The target is the bacterial protein uL10, part of the stalk of the large ribosomal subunit. Its site combines helix residues with a short strand and several loops, and the binder is a nanobody with three binding loops, CDR1 to CDR3.

Target sequence: MPTAEKETRVRELTEAIARSKSIVLTNFTGMNVDLVTKMRRRLREAHVEYIVEKNTLTKLALAERGVQDLHPYLEGPTGIALGADEIAGAKVLADFAKEFEKPALKAAYVGGQLYDSDGIKILAQLPPREVLLGQLIGALRSPLQGFVGVLSGSLRQLVGTVDAIAKKKQG

Starting nanobody: QVQLVESGGGLVQPRGSLRLSCAASGFWDSVFMVSWYRQAPGKEREMVSTIEFEDGSTNYSDSVKGRFTISRDNAKNTVYLHMNSLKPEDTAVYYCNALVTRGNPWGQGTQVTVSS

Backbone model:
């Protein structure tokens, strides 16, 4: 039976997960203090919380939020990056790991989807949310045909939604 | 919050032994890794050894492998650095650092001096 301290830690982690838009799991094995400090600073600057917690408590918090797909990745030393948007955690961590070869990126959960380490690299290449929204807003002031020619397939689905909203305003 | 206090330093003769202690006060269950660093006068701080609490794995710098051993005692909330076959080059202030839930606190350090 967990102590009151463990129950509080699970509750706090559950609440942090609930307010996050992305979860990235890392393996901090082999990181020295200077690297961990630098990584925590870069994540904090990007509004990403970095939490280290016992895997058993993390499993409880993830299960309460319905994110059990991450459970197989909660083995060994694990740090948890919780981002305020869908991309920032993956981008900062992937860039950091490319530069310093650590930490290892285990998995991510974004938008209801599970990503492995290769998928995290793809997420890291996406533009920031504010840039995507600015590009879409600017294109809505232009002829729609020019806008569609610039976007990738995944972004075209988003544009379709925005275009439907614009058509309602014209009617 | 976690606070760390090092102890066990002192003056020792070459080829002697010491045991350093890094005692944690506060939330021991929030400590996930403890590292020993050292800093000799005029030099940069360098890693000596680490112990990761989740899987018990340890790591050592090349300069101390085979001579130093890191261990933990959960009943005393303490990590030890067992130093054997000490050399004058091991003379330094030894610091411990903990990876905790949301930070990396340092201890104040303990002096180890290996005389010739």

Residues are numbered sequentially along each chain, without an antibody numbering scheme. All structures and binding effects here come from computation rather than experiment. Each variant mutates the nanobody and is compared with the reference, the best design so far, initially the starting sequence.

What happens with Glu54Leu in CDR2 and Arg102Asn in CDR3? The variant comes out behind in the prediction. Leu54 still touches target Pro77 but loses glutamate's hydrogen bond to Asn55 and contact with Gly76. Arg102 had a salt bridge to target Glu49 and lay against Ile51, whereas the shorter asparagine hardly reaches either. Either mutation could be responsible.

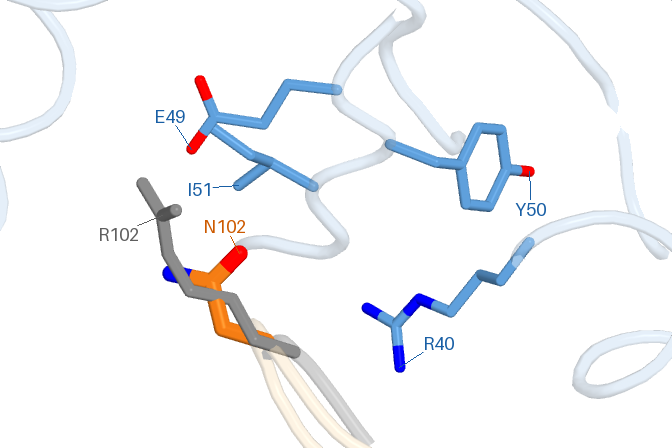
Arg102Asn near target Arg40, Glu49, Tyr50 and Ile51, with the old side chain gray, the new one orange and target residues blue. Throughout, dashed lines are the polar contacts of just the one model drawn; only those that persist from model to model count as bonds in the text.

How does Glu54Tyr fare alongside Gly103Glu in CDR3? It ranks higher and becomes the reference. Tyr54 trades the hydrogen bond with target Asn55 for one to the Gly76 backbone, while still covering Gly76 and Pro77, a surface that plausibly suits a flat ring. Position 103, previously just grazing target Arg40, now bonds to it through the backbone. The credit cannot be divided between the two.

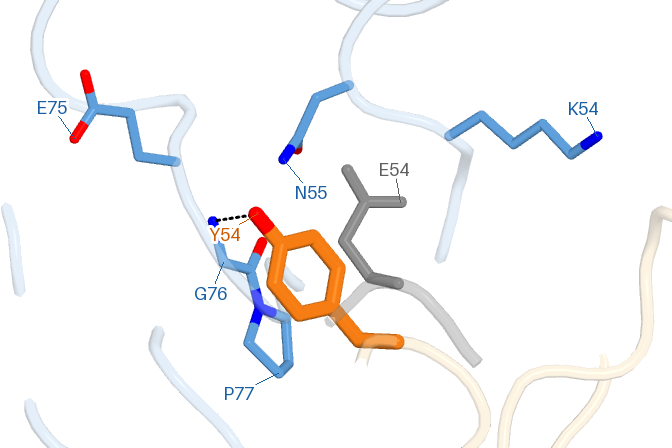
Glu54Tyr beside target Asn55, Gly76 and Pro77.

What about Met33Tyr in CDR1 with Thr101Asp in CDR3? This pair falls far behind in the prediction. Met33 nestled against target Phe28, Met31, Asn32 and Val33; tyrosine offers only a hydrogen bond to the Met31 backbone. Asp101 keeps its backbone bonds to target Arg40 and Val52 but lacks threonine's side-chain bond to the Val52 backbone. Both changes may contribute.

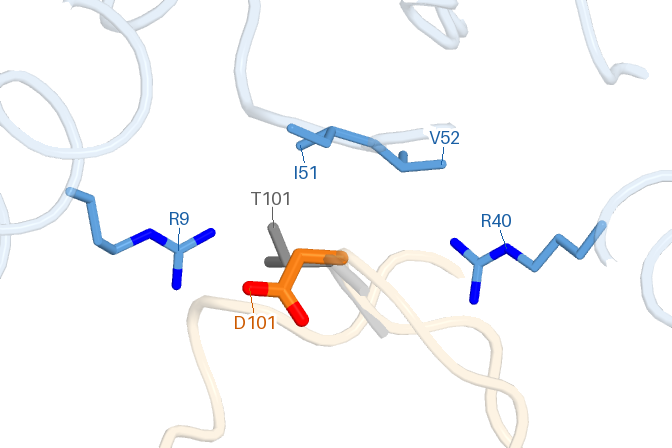
Thr101Asp among target Arg9, Arg40, Ile51 and Val52.

Where do Ser30Trp in CDR1 and Arg102Leu leave the design? They leave it ranked much lower. Serine scarcely met target Arg9, while tryptophan spreads across Met1, Arg9, Glu53, Lys54 and Leu57. Leu102 stays on target Ile51 but cannot form the salt bridge with Glu49. Whichever mutation is at fault, touching more of the target does not guarantee a better prediction.

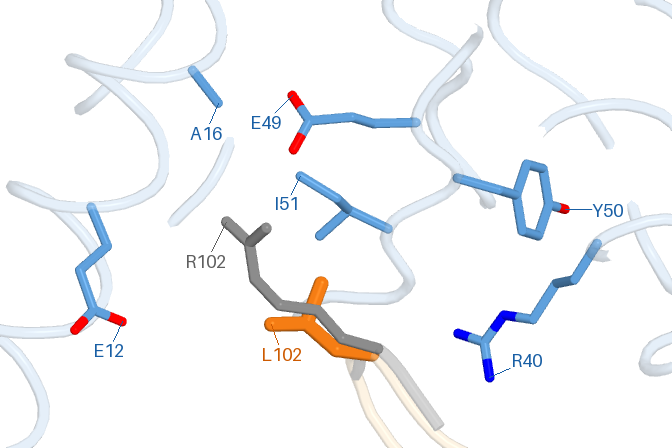
Arg102Leu near target Glu12, Glu49 and Ile51.

And Val34Met in CDR1 with Asn104Tyr in CDR3? The variant comes out well behind. Position 34 has little contact before or after. Asn104, however, hydrogen-bonded to target Thr37, Arg40 and the Val33 backbone, and tyrosine merely rests against Thr37 and Arg40. Losing that polar network is a likely cause, although methionine could also disturb the nanobody's fold.

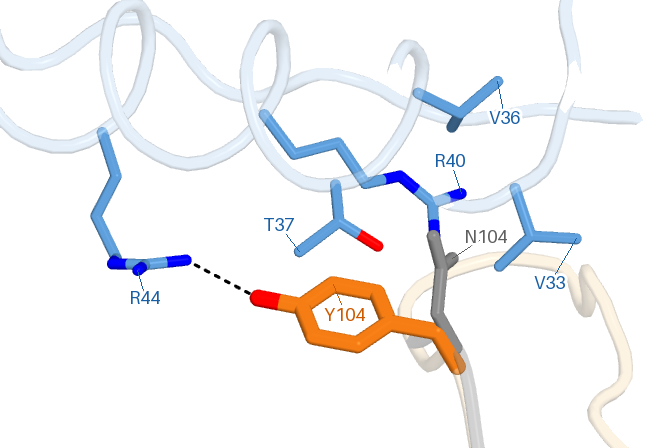
Asn104Tyr beside target Val33, Thr37 and Arg40.

What does Thr101Pro do alone? The prediction stays about level, so the reference stands. Proline has no hydroxyl for the extra bond to target Val52, yet the backbone bonds to Arg40 and Val52 survive. This suggests that the hydroxyl is dispensable.

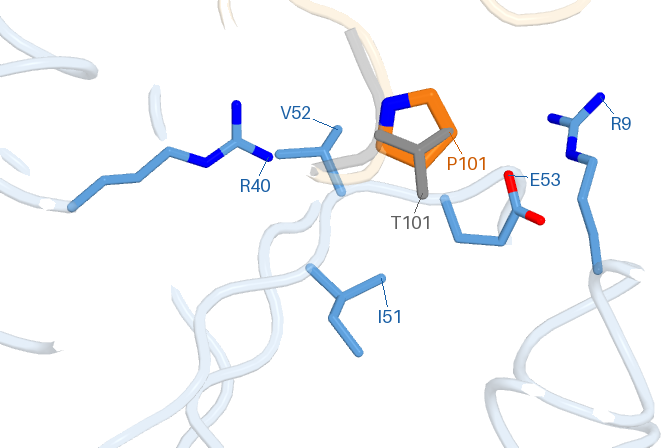
Thr101Pro near target Arg40, Ile51 and Val52.

What about Thr101Asp by itself? It ranks lower. Aspartate keeps the same backbone bonds as proline, so the missing hydroxyl is a poor explanation. A charge may be costly so close to the target strand, and nanobody Met33 also loses contact with target Met31 and Asn32. The drop is smaller than when Met33Tyr came with it, suggesting that the tyrosine added a penalty.

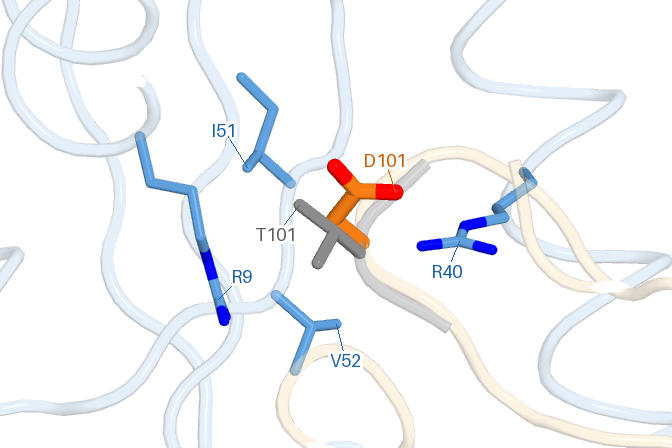
Thr101Asp alone, beside target Arg40, Ile51 and Val52.

How does the design respond to Ser35Gly in CDR1? Its rank hardly moves. Serine touched target Val33 and hydrogen-bonded to its backbone; glycine does little there. Nanobody Tyr37 gains a bond to that same backbone, which may compensate.

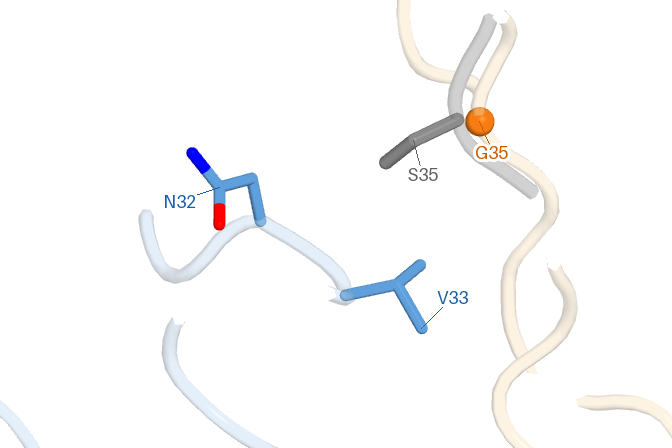
Ser35Gly next to target Asn32 and Val33.

What follows from Met33Trp? The variant roughly ties with the reference and is not kept. Tryptophan retains methionine's contacts with target Phe28, Met31 and Asn32, exchanging Val33 for Val36. Since tyrosine lost this packing, keeping it seems to matter more than side-chain size.

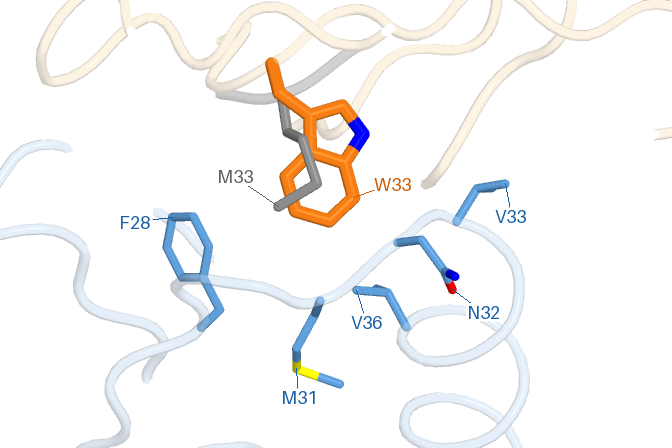
Met33Trp among target Phe28, Met31, Asn32, Val33 and Val36.

What comes of Glu52Leu in CDR2? It comes out ahead in the prediction and is the new reference. Glutamate touched target Thr29 and hydrogen-bonded to the Gly30 backbone. Leucine instead sits against Phe28 and Pro77, while nanobody Leu99 gains contact with target Val33. This nonpolar patch probably prefers a hydrocarbon side chain to a charge that must shed water.

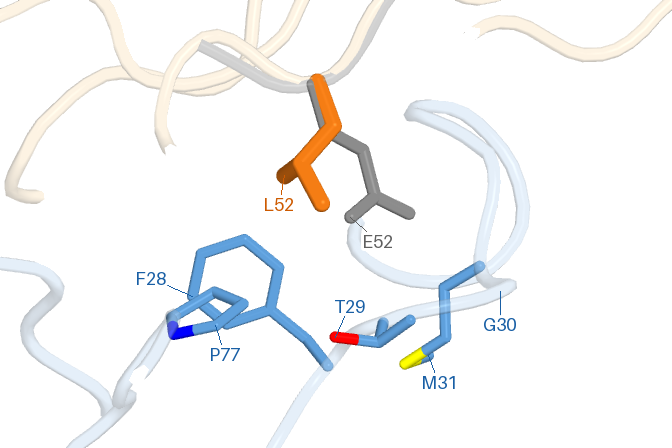
Glu52Leu near target Phe28, Thr29, Gly30 and Pro77.

How does Arg102Tyr compare? It ranks about the same and is set aside. In this reference, arginine forms salt bridges with target Glu12 and Glu49. Tyrosine replaces them with a hydrogen bond to Glu12 and stays against Ile51. A positive charge therefore appears optional, at least when the side chain supplies both packing and a polar contact.

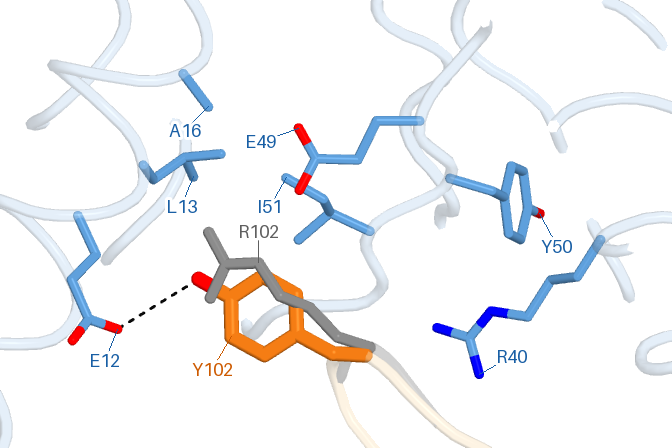
Arg102Tyr near target Glu12, Glu49 and Ile51.

What of Phe32Trp in CDR1 with Thr101Ser? The pair ranks far lower. Trp32 meets target Val52, Glu53 and Lys54 just as phenylalanine did, and Ser101 preserves threonine's hydrogen bonds. Elsewhere, nanobody Asp29 loses a backbone bond to target Arg9, and nanobody Asn104 loses packing against target Thr37. These modest changes do not readily explain so large a drop.

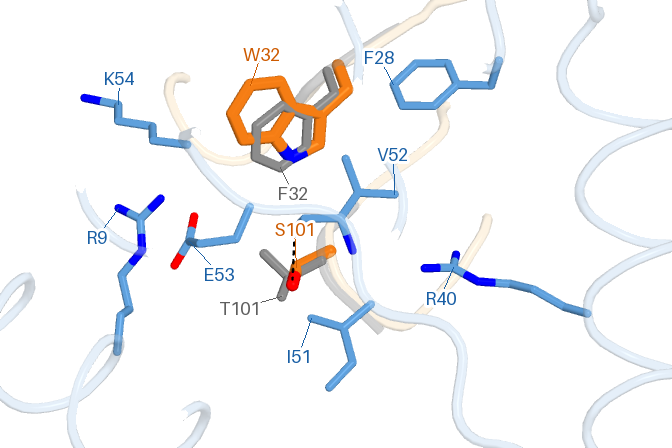
Phe32Trp and Thr101Ser near target Arg40, Val52, Glu53 and Lys54.

Where do Asp29Glu in CDR1 and Asn97Glu in CDR3 land? They land about even with the reference, which stays. Glu29 keeps the salt bridge to target Lys54 but loses the one to Arg9. Glu97 still touches target Val33 and adds a hydrogen bond to Thr37, but brings a like charge close to Asp34. Gains and losses may cancel.

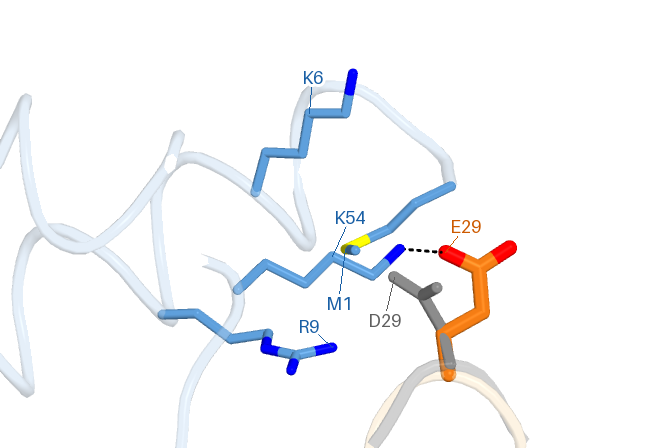
Asp29Glu among target Met1, Lys6, Arg9 and Lys54.

What happens when Ser30Thr, Gly56Asp, Val100Thr and Arg102Tyr are combined? The variant comes out ahead, and all four are carried forward. Thr30 rests on target Arg9, which serine only brushed. Position 56, in CDR2, has no lasting contact either way, and Thr100 in CDR3 keeps valine's backbone bond to target Arg40. Tyr102 again swaps its salt bridges for a hydrogen bond to target Glu12. Since Arg102Tyr alone was neutral, the gain presumably involves the other mutations, though none is isolated.

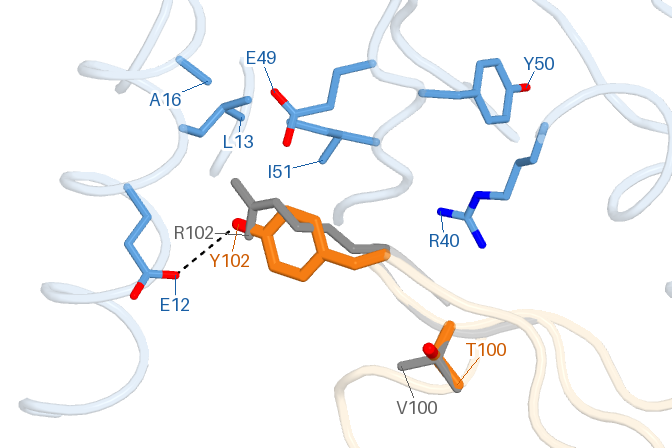
Arg102Tyr and Val100Thr near target Glu12, Arg40, Glu49 and Ile51.

How do Asp29Gly and Tyr54Arg fare? They fall far behind in the prediction. Glycine gives up the salt bridges to target Arg9 and Lys54, leaving a backbone bond to Arg9. Arg54 still lies on target Gly76 and Pro77 but loses tyrosine's hydrogen bond to the Gly76 backbone. Either loss, or both, could account for the drop.

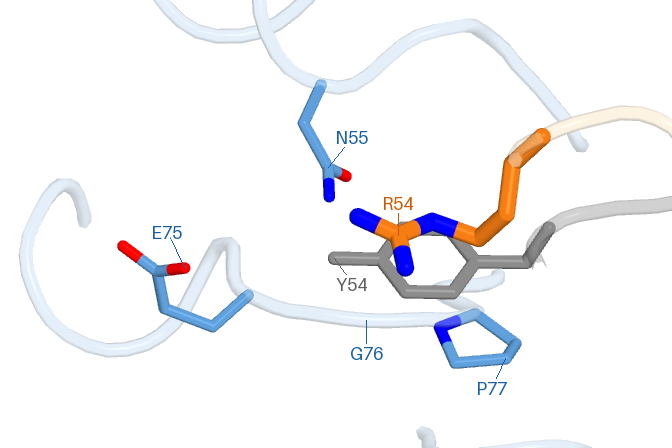
Tyr54Arg beside target Asn55, Glu75, Gly76 and Pro77.

The best design thus carries Ser30Thr, Glu52Leu, Glu54Tyr, Gly56Asp, Val100Thr, Arg102Tyr and Gly103Glu. It ranks far higher than the starting nanobody, with a confidently predicted interface.

Final nanobody: QVQLVESGGGLVQPRGSLRLSCAASGFWDTVFMVSWYRQAPGKEREMVSTILFYDDSTNYSDSVKGRFTISRDNAKNTVYLHMNSLKPEDTAVYYCNALTTYENPWGQGTQVTVSS

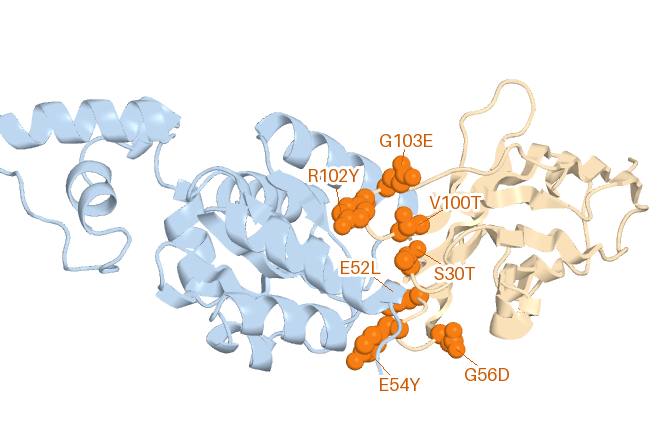
The final complex, with the target pale blue, the nanobody pale orange and side chains that differ from the start as orange spheres.

So what does this target want? The predictions favor nonpolar side chains around its Phe28, Val33 and Pro77, supplied by the nanobody's Leu52, Leu99 and Met33, where tryptophan also serves. They favor keeping nanobody Phe32 against target residues 52 to 54, and Tyr54 over target Gly76 and Pro77. CDR3 bonds to target Arg40 and Val52 largely through its backbone, with threonine or proline at 101, while arginine or tyrosine at 102 covers target Ile51 and reaches Glu12. The favored designs also keep an acid at 29 facing target Lys54 and a small polar asparagine at 104 beside target Thr37 and Arg40.

The clearest things to avoid are acidic side chains at nanobody positions 52 and 101. Tryptophan at 30 or 32, tyrosine at 33 or 104, and glycine at 29 also call for caution, though each was predicted to do poorly only in company with another mutation.